Designing a nanobody against a bacterial Rrf2 family transcriptional regulator

A glutamate stands out at this site on the Rrf2 family regulator, a charged side chain on a helix among leucines and a valine. Loops and further helices surround it, and a nanobody lies across them.

Target sequence: MGLSSRVKYALLALLELASHPASAPPLTIGEITGRQAIPDRYLEQILTSLRRGGIVQSQRGSRGGYTLAREAWQVTLLEIVVLVDGDRKETESNETPTIERDIVREIWEQASGQAQAVLGRYTLQNLVQKRDARKQKNPMYYI

Starting nanobody: EVQLVESGGGLVQAGGSLRLSCVASGITISGRILAWYRQPPGNERDWVATITEGGTAYADSVKGRFTVSRDNAKNTLYLQMNSLEPEDTATYYCWDAYSNIWGQGTLVTVSS

Computed backbone of the complex, before any changes:
């Protein structure tokens, strides 16, 4: 279904990057972890995957950090999920095939296909818009 | 069975052009999220371009020189590569986000 801890942390980090002013210095790992309480080691691995997929870019040096490499509307949630969690280990079962196992697998594949369809229709910009709408409704959570 | 088959790679001199093709079977490419990646010799696979229903996006290193497109009737993804540089030398792969399937790759070599 696609919301592992790695995917959750990736989306939280990307929401921080998408909300970061283009005129401000790139966000450091420490700033991202401080805002969303993401474990440093998870975030480094996640950002590496996202950079290789062309979603974020990095800048070296003492003033370095991360920014988005694409506009938020150009990044689908499906791309994020597959880049971060693209391991499909469940298809490697060593169990003897049975009719019952095939039926269960088929239903789960149908559910996963629907989840992928939803994730492919949403972009990072859609999440930003949902967050902004909720901050306007409940400003005491987001001062 | 989902398959992606790249072709069109080869040797080209700097400044030249190539058009890569990725023919899909087992899926219909219309409406899907598809991408080109490349792996330079001895390096990791890096993103080149993505096409969605919402448009296209490109790595900074290829922007303005490469164009991704698709022909739904031929079930084929294309990468038009112009103004090629030696740094573009790599094996190029097409990728489908929904299946997470990669093609076998096609080698592009750009000589100086």
């Amino acid at each position: 279904m696609g919301l592992s801890s790695r995917v959750k942390y990736a989306l939280l980090a990307l929401l921080e990057l998408a909300s970061h002013p283009a005129s401000a210095p790139p966000l450091t790992i420490g700033e991202i972890t401080g805002r969303q309480a993401i474990p440093d080691r998870y975030l480094e691995q996640i950002l590496t995957s996202l950079r290789r997929g062309g979603i974020v870019q990095s800048q070296r040096g003492s003033r370095g950090g991360y920014t988005l490499a694409r506009e938020a509307w150009q990044v689908t949630l499906l791309e994020i999920v597959v880049l971060v969690d693209g391991d499909r280990k469940e298809t490697e079962s060593n169990e003897t095939p049975t009719i019952e196992r095939d039926i269960v697998r088929e239903i789960w594949e149908q559910a996963s296909g629907q989840a992928q369809a939803v994730l492919g229709r949403y972009t990072l910009q859609n999440l930003v818009q949902k967050r902004d709408a909720r901050k306007q409704k409940n400003p005491m959570y987001y001062i | 069975e989902v398959q992606l088959v790249e072709s069109g790679g080869g040797l080209v001199q700097a400044g030249g052009s190539l058009r890569l093709s990725c023919v899909a079977s087992g899926i219909t490419i219309s409406g899907r999220i598809l991408a080109w990646y490349r792996q330079p010799p001895g390096n990791e696979r890096d993103w080149v371009a993505t096409i969605t229903e919402g448009g296209t996006a490109y790595a900074d290193s290829v922007k303005g020189r490469f164009t991704v497109s698709r022909d739904n009737a031929k079930n084929t993804l294309y990468l038009q590569m112009n103004s090629l540089e030696p740094e573009d030398t790599a094996t190029y792969y097409c990728w489908d986000a929904y299946s997470n399937i990669w093609g076998q790759g096609t080698l592009v070599t750009v000589s100086s």

All structures and binding effects here are computed, and only experiments could confirm them. Residues are numbered sequentially along each chain, without an antibody numbering scheme.

In the starting model, the nanobody's I33, in CDR1, and its CDR3 loop cover the region around that glutamate, the target's E79. CDR2 lies by the target's Q74, while framework residues meet the target's R52 and G53. Each round makes one mutation in the nanobody and compares the result with the reference, the best design so far.

Round 1. Q: What does T50Y, in CDR2, do to the starting design?

A: Computed binding goes down sharply. The nanobody's T50 only grazes the target's R70 and E79, and with tyrosine there the complex can no longer be modelled reliably. One plausible reading is that the gap is too small for an aromatic ring. The starting design remains the reference.

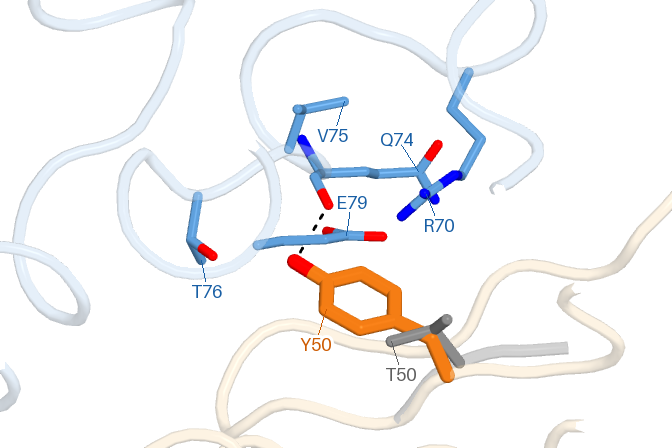
T50Y near the target's R70, Q74 and E79, with the old side chain in gray, the new one in orange and target residues in blue. Each close-up shows one of several predicted models, with close polar atoms joined by dashes; a bond that most other predictions lack is treated as absent in the text.

Round 2. Q: How does G54Y, further along CDR2, fare?

A: It brings a predicted gain. The nanobody's glycine has no side chain and merely brushes the target's W73. Tyrosine reaches the target's T76, R121 and T123 and forms a hydrogen bond to the backbone of R121. Its ring and hydroxyl probably help by engaging surface that was out of reach. G54Y joins the reference.

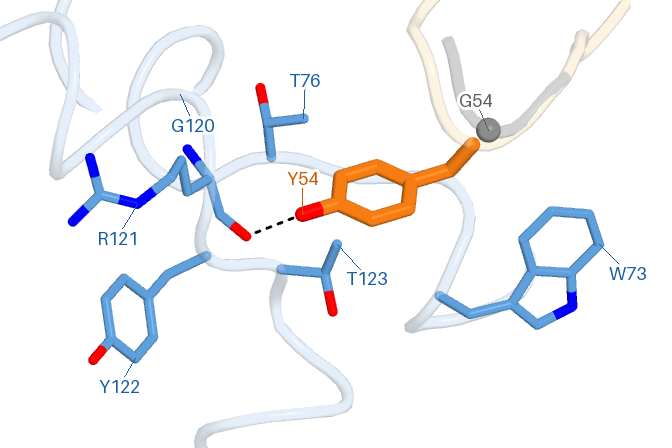
G54Y with the target's W73, T76, R121 and T123.

Round 3. Q: What happens with Y54D at the same position?

A: The design ranks lower. Tyrosine's contacts with the target's T76, R121 and T123 disappear, and aspartate finds no lasting partner. An acid might seem a natural match for a nearby arginine, but this one is probably too short to bridge the distance. Y54 stays.

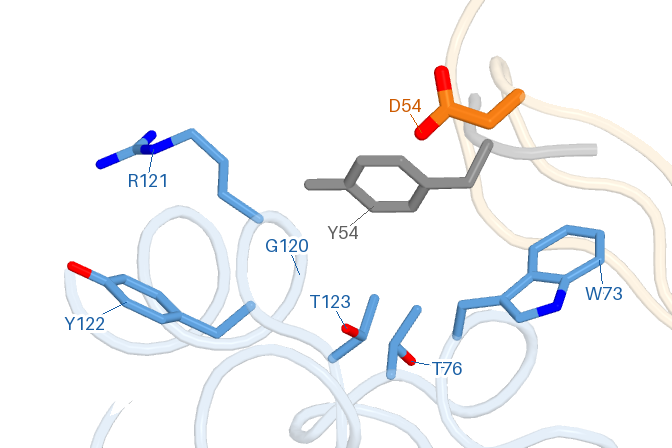
Y54D with the target's T76, R121 and T123.

Round 4. Q: What is the effect of W95I, in CDR3?

A: There is a large predicted loss. The nanobody's W95 rests against the target's V82, whereas the isoleucine variant has no dependable placement on the target. Both side chains are hydrophobic, which suggests that the size or flat shape of tryptophan matters too. W95 is retained.

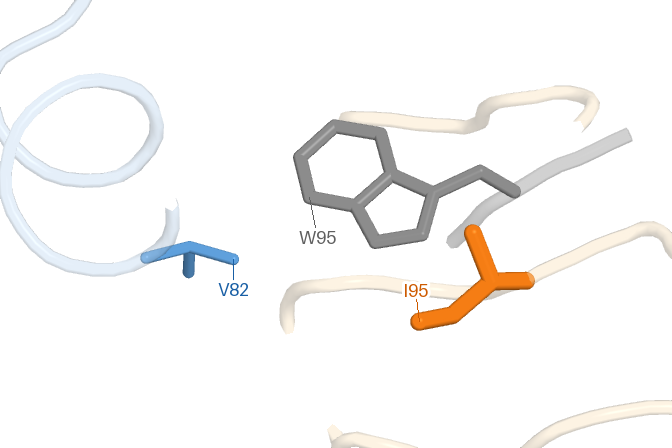
W95I beside the target's V82.

Round 5. Q: Where does T52F, in CDR2, leave the design?

A: It ranks higher. Threonine makes only glancing contact with the target's T76 and E79, while phenylalanine lies against its W73, Q74 and T76. Covering that loop with a broad nonpolar ring is the likely benefit. Nearby, the nanobody's T50 gains a hydrogen bond to the target's E79, and its Y54 gives up both the R121 backbone bond and the contact with T123. T52F is carried forward alongside G54Y.

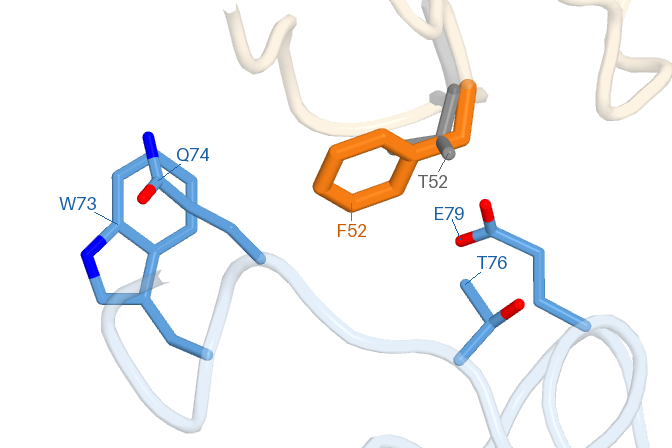
T52F with the target's W73, Q74, T76 and E79.

Round 6. Q: How does T50N compare with the reference?

A: Computed binding goes down. Asparagine hydrogen-bonds to the target's E79 just as threonine does. The nanobody's Y54 regains the target's T123, but its W95 loses a contact it had acquired with E79. The more polar amide may sit less comfortably here, though the contacts do not settle the cause. T50 stays.

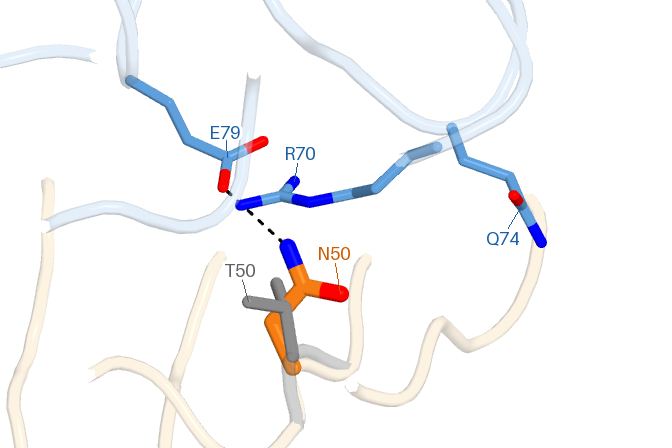
T50N with the target's R70, Q74 and E79.

Round 7. Q: What follows from A97I, in CDR3?

A: It is expected to hurt badly. Alanine touches the target's L78, and isoleucine extends that contact to E79 and V82. However, the nanobody's I33 loses its hold on the target's L78, E79 and G120. The larger side chain seems to crowd out its neighbour, a reminder that one residue can gain contacts while the interface suffers. A97 is kept.

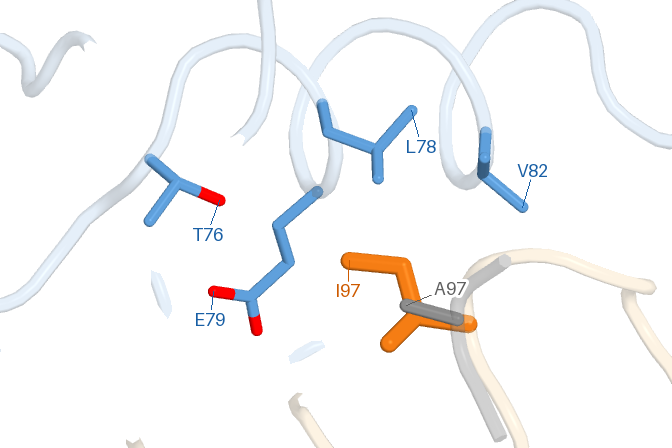
A97I with the target's L78, E79 and V82.

Round 8. Q: What does I33H, in CDR1, change?

A: The result is a predicted loss. Isoleucine spans the target's T76, L78, E79 and G120. Histidine stays against T76 and E79 and hydrogen-bonds to both, but lets go of L78 and G120. The nanobody's T50 also loses its bond to E79, while its Y54 recovers the R121 backbone bond and the T123 contact. The new polar interactions apparently fail to repay the lost nonpolar fit. I33 remains.

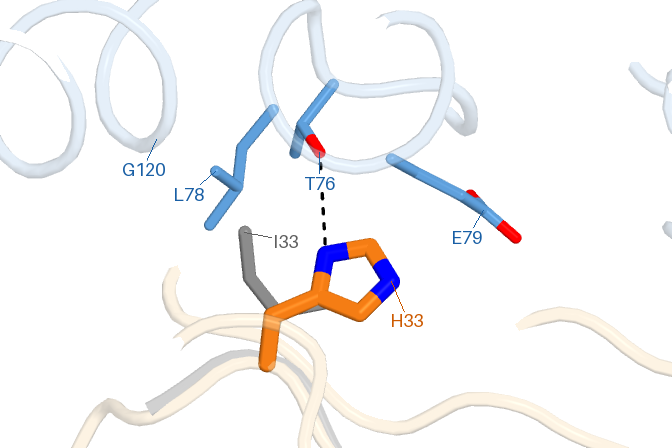
I33H with the target's T76, L78, E79 and G120.

Round 9. Q: How does the design respond to W95F?

A: It ranks far lower. In the reference, tryptophan lies against the target's E79 and V82, and with phenylalanine no trustworthy complex emerges. Aromatic character alone therefore seems insufficient. The larger double ring may be needed to fill the space or to support the CDR3 loop. The reference is unchanged.

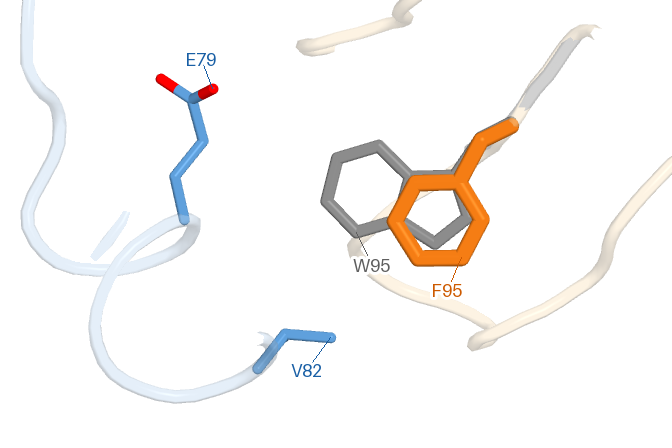
W95F, laid onto the earlier design's pose, with the target's E79 and V82.

Round 10. Q: What comes of I33F?

A: Computed binding falls steeply. Isoleucine fits against the target's T76, L78, E79 and G120, but the phenylalanine variant leaves the nanobody's position uncertain. Taken with histidine, this suggests that a rigid ring, polar or not, suits the spot less well than a compact branched chain. I33 is retained.

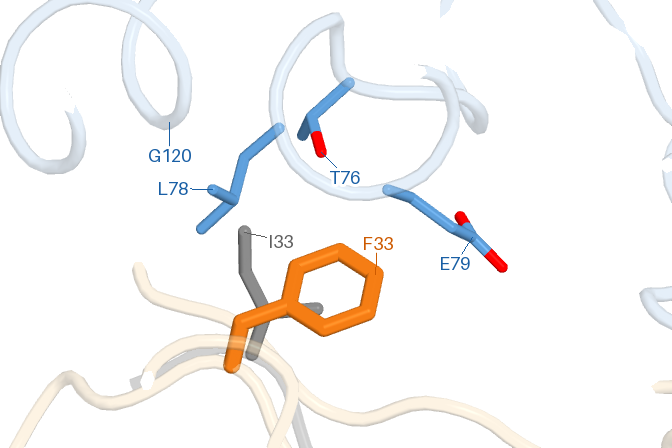
I33F with the target's T76, L78, E79 and G120.

Round 11. Q: What does A97L do in CDR3?

A: The predicted loss is large. Alanine sits against the target's L78, and with leucine there is no reliable arrangement to inspect. Leucine and isoleucine branch at different points yet both fare poorly, so limited room is the simplest inference. A97 stays.

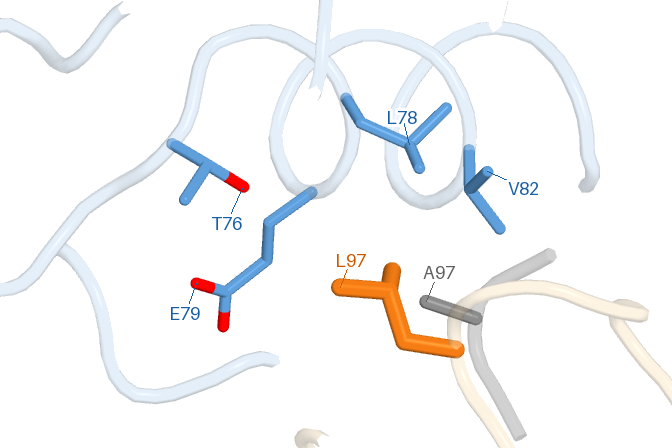
A97L with the target's T76, L78, E79 and V82.

Round 12. Q: How does F52E turn out?

A: This mutation is expected to hurt greatly. Phenylalanine covers the target's W73, Q74 and T76, whereas the glutamate variant cannot be placed with any certainty. It removes the ring and brings negative charge near the target's E79, and either change could be responsible. F52 is kept.

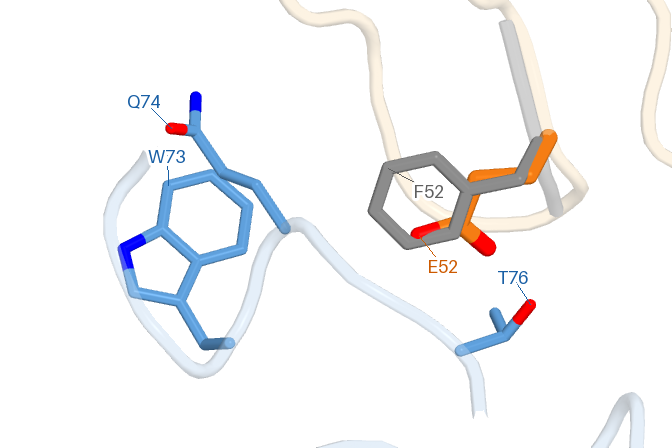
F52E with the target's W73, Q74 and T76.

Round 13. Q: What is the outcome of W95V?

A: The variant ranks far below the reference. Valine replaces the ring that meets the target's E79 and V82, and the modelled complex becomes unreliable. As with isoleucine and phenylalanine, a smaller hydrophobic side chain seems unable to fill tryptophan's place. W95 remains.

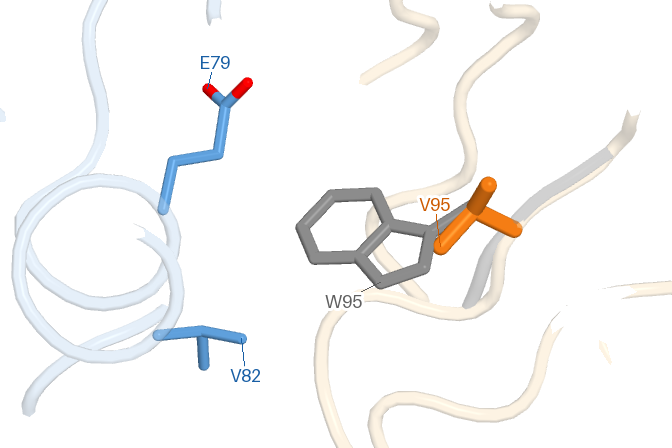
W95V, laid onto the earlier design's pose, with the target's E79 and V82.

Round 14. Q: What does Y98L, in CDR3, mean for the design?

A: Computed binding drops. Both side chains lie against the target's L78 and Q116, but the leucine variant loses the hydrogen bond from the nanobody's backbone to Q116. Since leucine has the same backbone atoms, the tyrosine ring may help by holding the loop where that bond can form. Y98 stays.

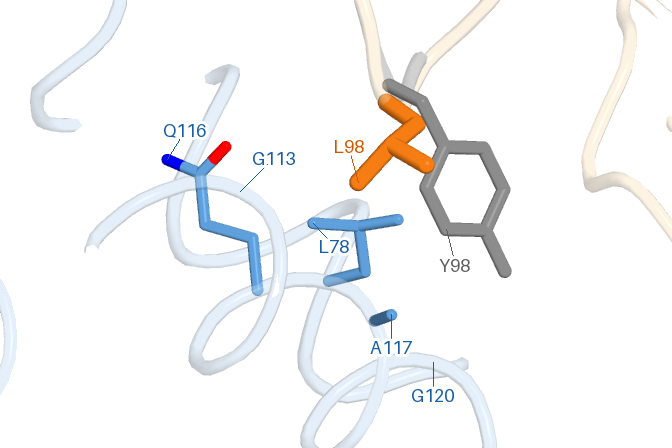
Y98L with the target's L78, Q116, A117 and G120.

Round 15. Q: How does T50L fare in CDR2?

A: Computed binding goes up. Threonine's hydrogen bond to the target's E79 gives way to leucine resting against that same residue. Glutamate has a nonpolar stretch below its charged tip, and an exposed hydrogen bond must compete with water, so the trade can be favorable. Leucine plausibly fills the gap without asparagine's polarity or tyrosine's bulk. T50L enters the reference.

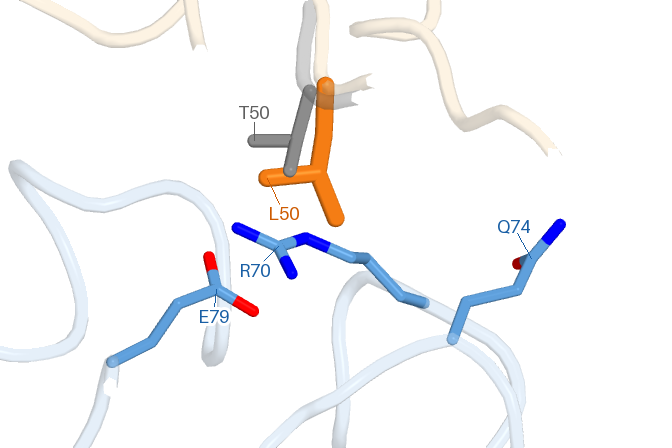
T50L with the target's R70, Q74 and E79.

Round 16. Q: What results from N100D, in CDR3?

A: A large predicted loss follows. Asparagine touches the target's V82, and the aspartate variant has no well-defined placement. The two are almost the same size, so the cost may lie in putting a charge against nonpolar surface, although this contact alone does not explain so large an effect. N100 is retained.

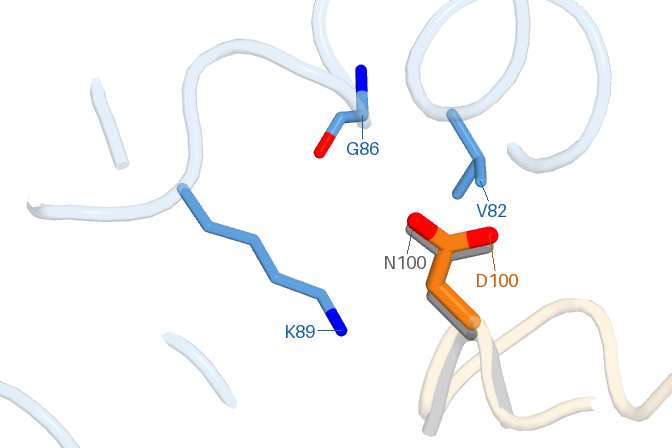
N100D, laid onto the earlier design's pose, with the target's V82, G86 and K89.

The best design overall carries T50L+T52F+G54Y, all in CDR2. It ranks far higher than the start, and its interface is predicted with confidence.

Final nanobody: EVQLVESGGGLVQAGGSLRLSCVASGITISGRILAWYRQPPGNERDWVALIFEYGTAYADSVKGRFTVSRDNAKNTLYLQMNSLEPEDTATYYCWDAYSNIWGQGTLVTVSS

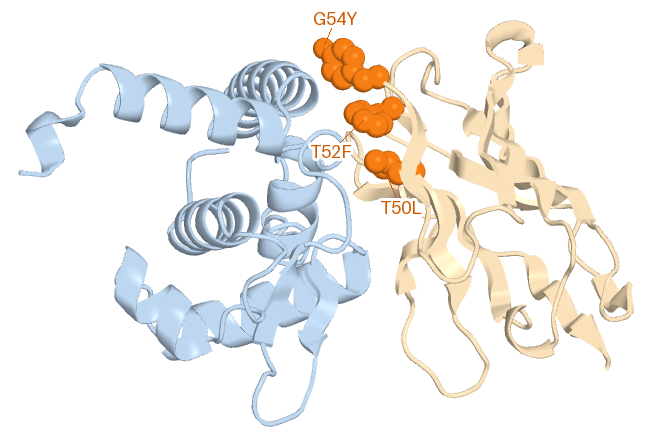
The whole final complex, with the target in pale blue, the nanobody in pale orange and the side chains that differ from the start as orange spheres.

What does this target want from a binder? On the patch around its L78, E79 and V82, the predictions favor a close, largely nonpolar fit. The nanobody supplies it with a compact branched I33, a full-sized W95, a small A97 and a neutral N100. Its Y98 extends the interface to the target's Q116, with a backbone hydrogen bond.

In CDR2, the predictions favor a medium aliphatic side chain at position 50, against the target's E79, and an aromatic ring at 52, against its W73, Q74 and T76. Tyrosine is preferred at 54, though it shows no steady contact in the final model, so its continuing contribution is uncertain.

Other contacts persist without having been tested by mutation. The nanobody's E44 forms salt bridges with the target's R51 and R52, its W47 bonds backbone to backbone with R52, its Y37 meets G53, and its T56 and A57 engage Q74.

The predictions argue against smaller residues at nanobody position 95, bulk at 97, rings at 33 or 50, asparagine at 50, leucine at 98, and acids at 52, 54 or 100. Overall, they favor filling gaps with side chains of the right size over adding hydrogen bonds at the expense of fit.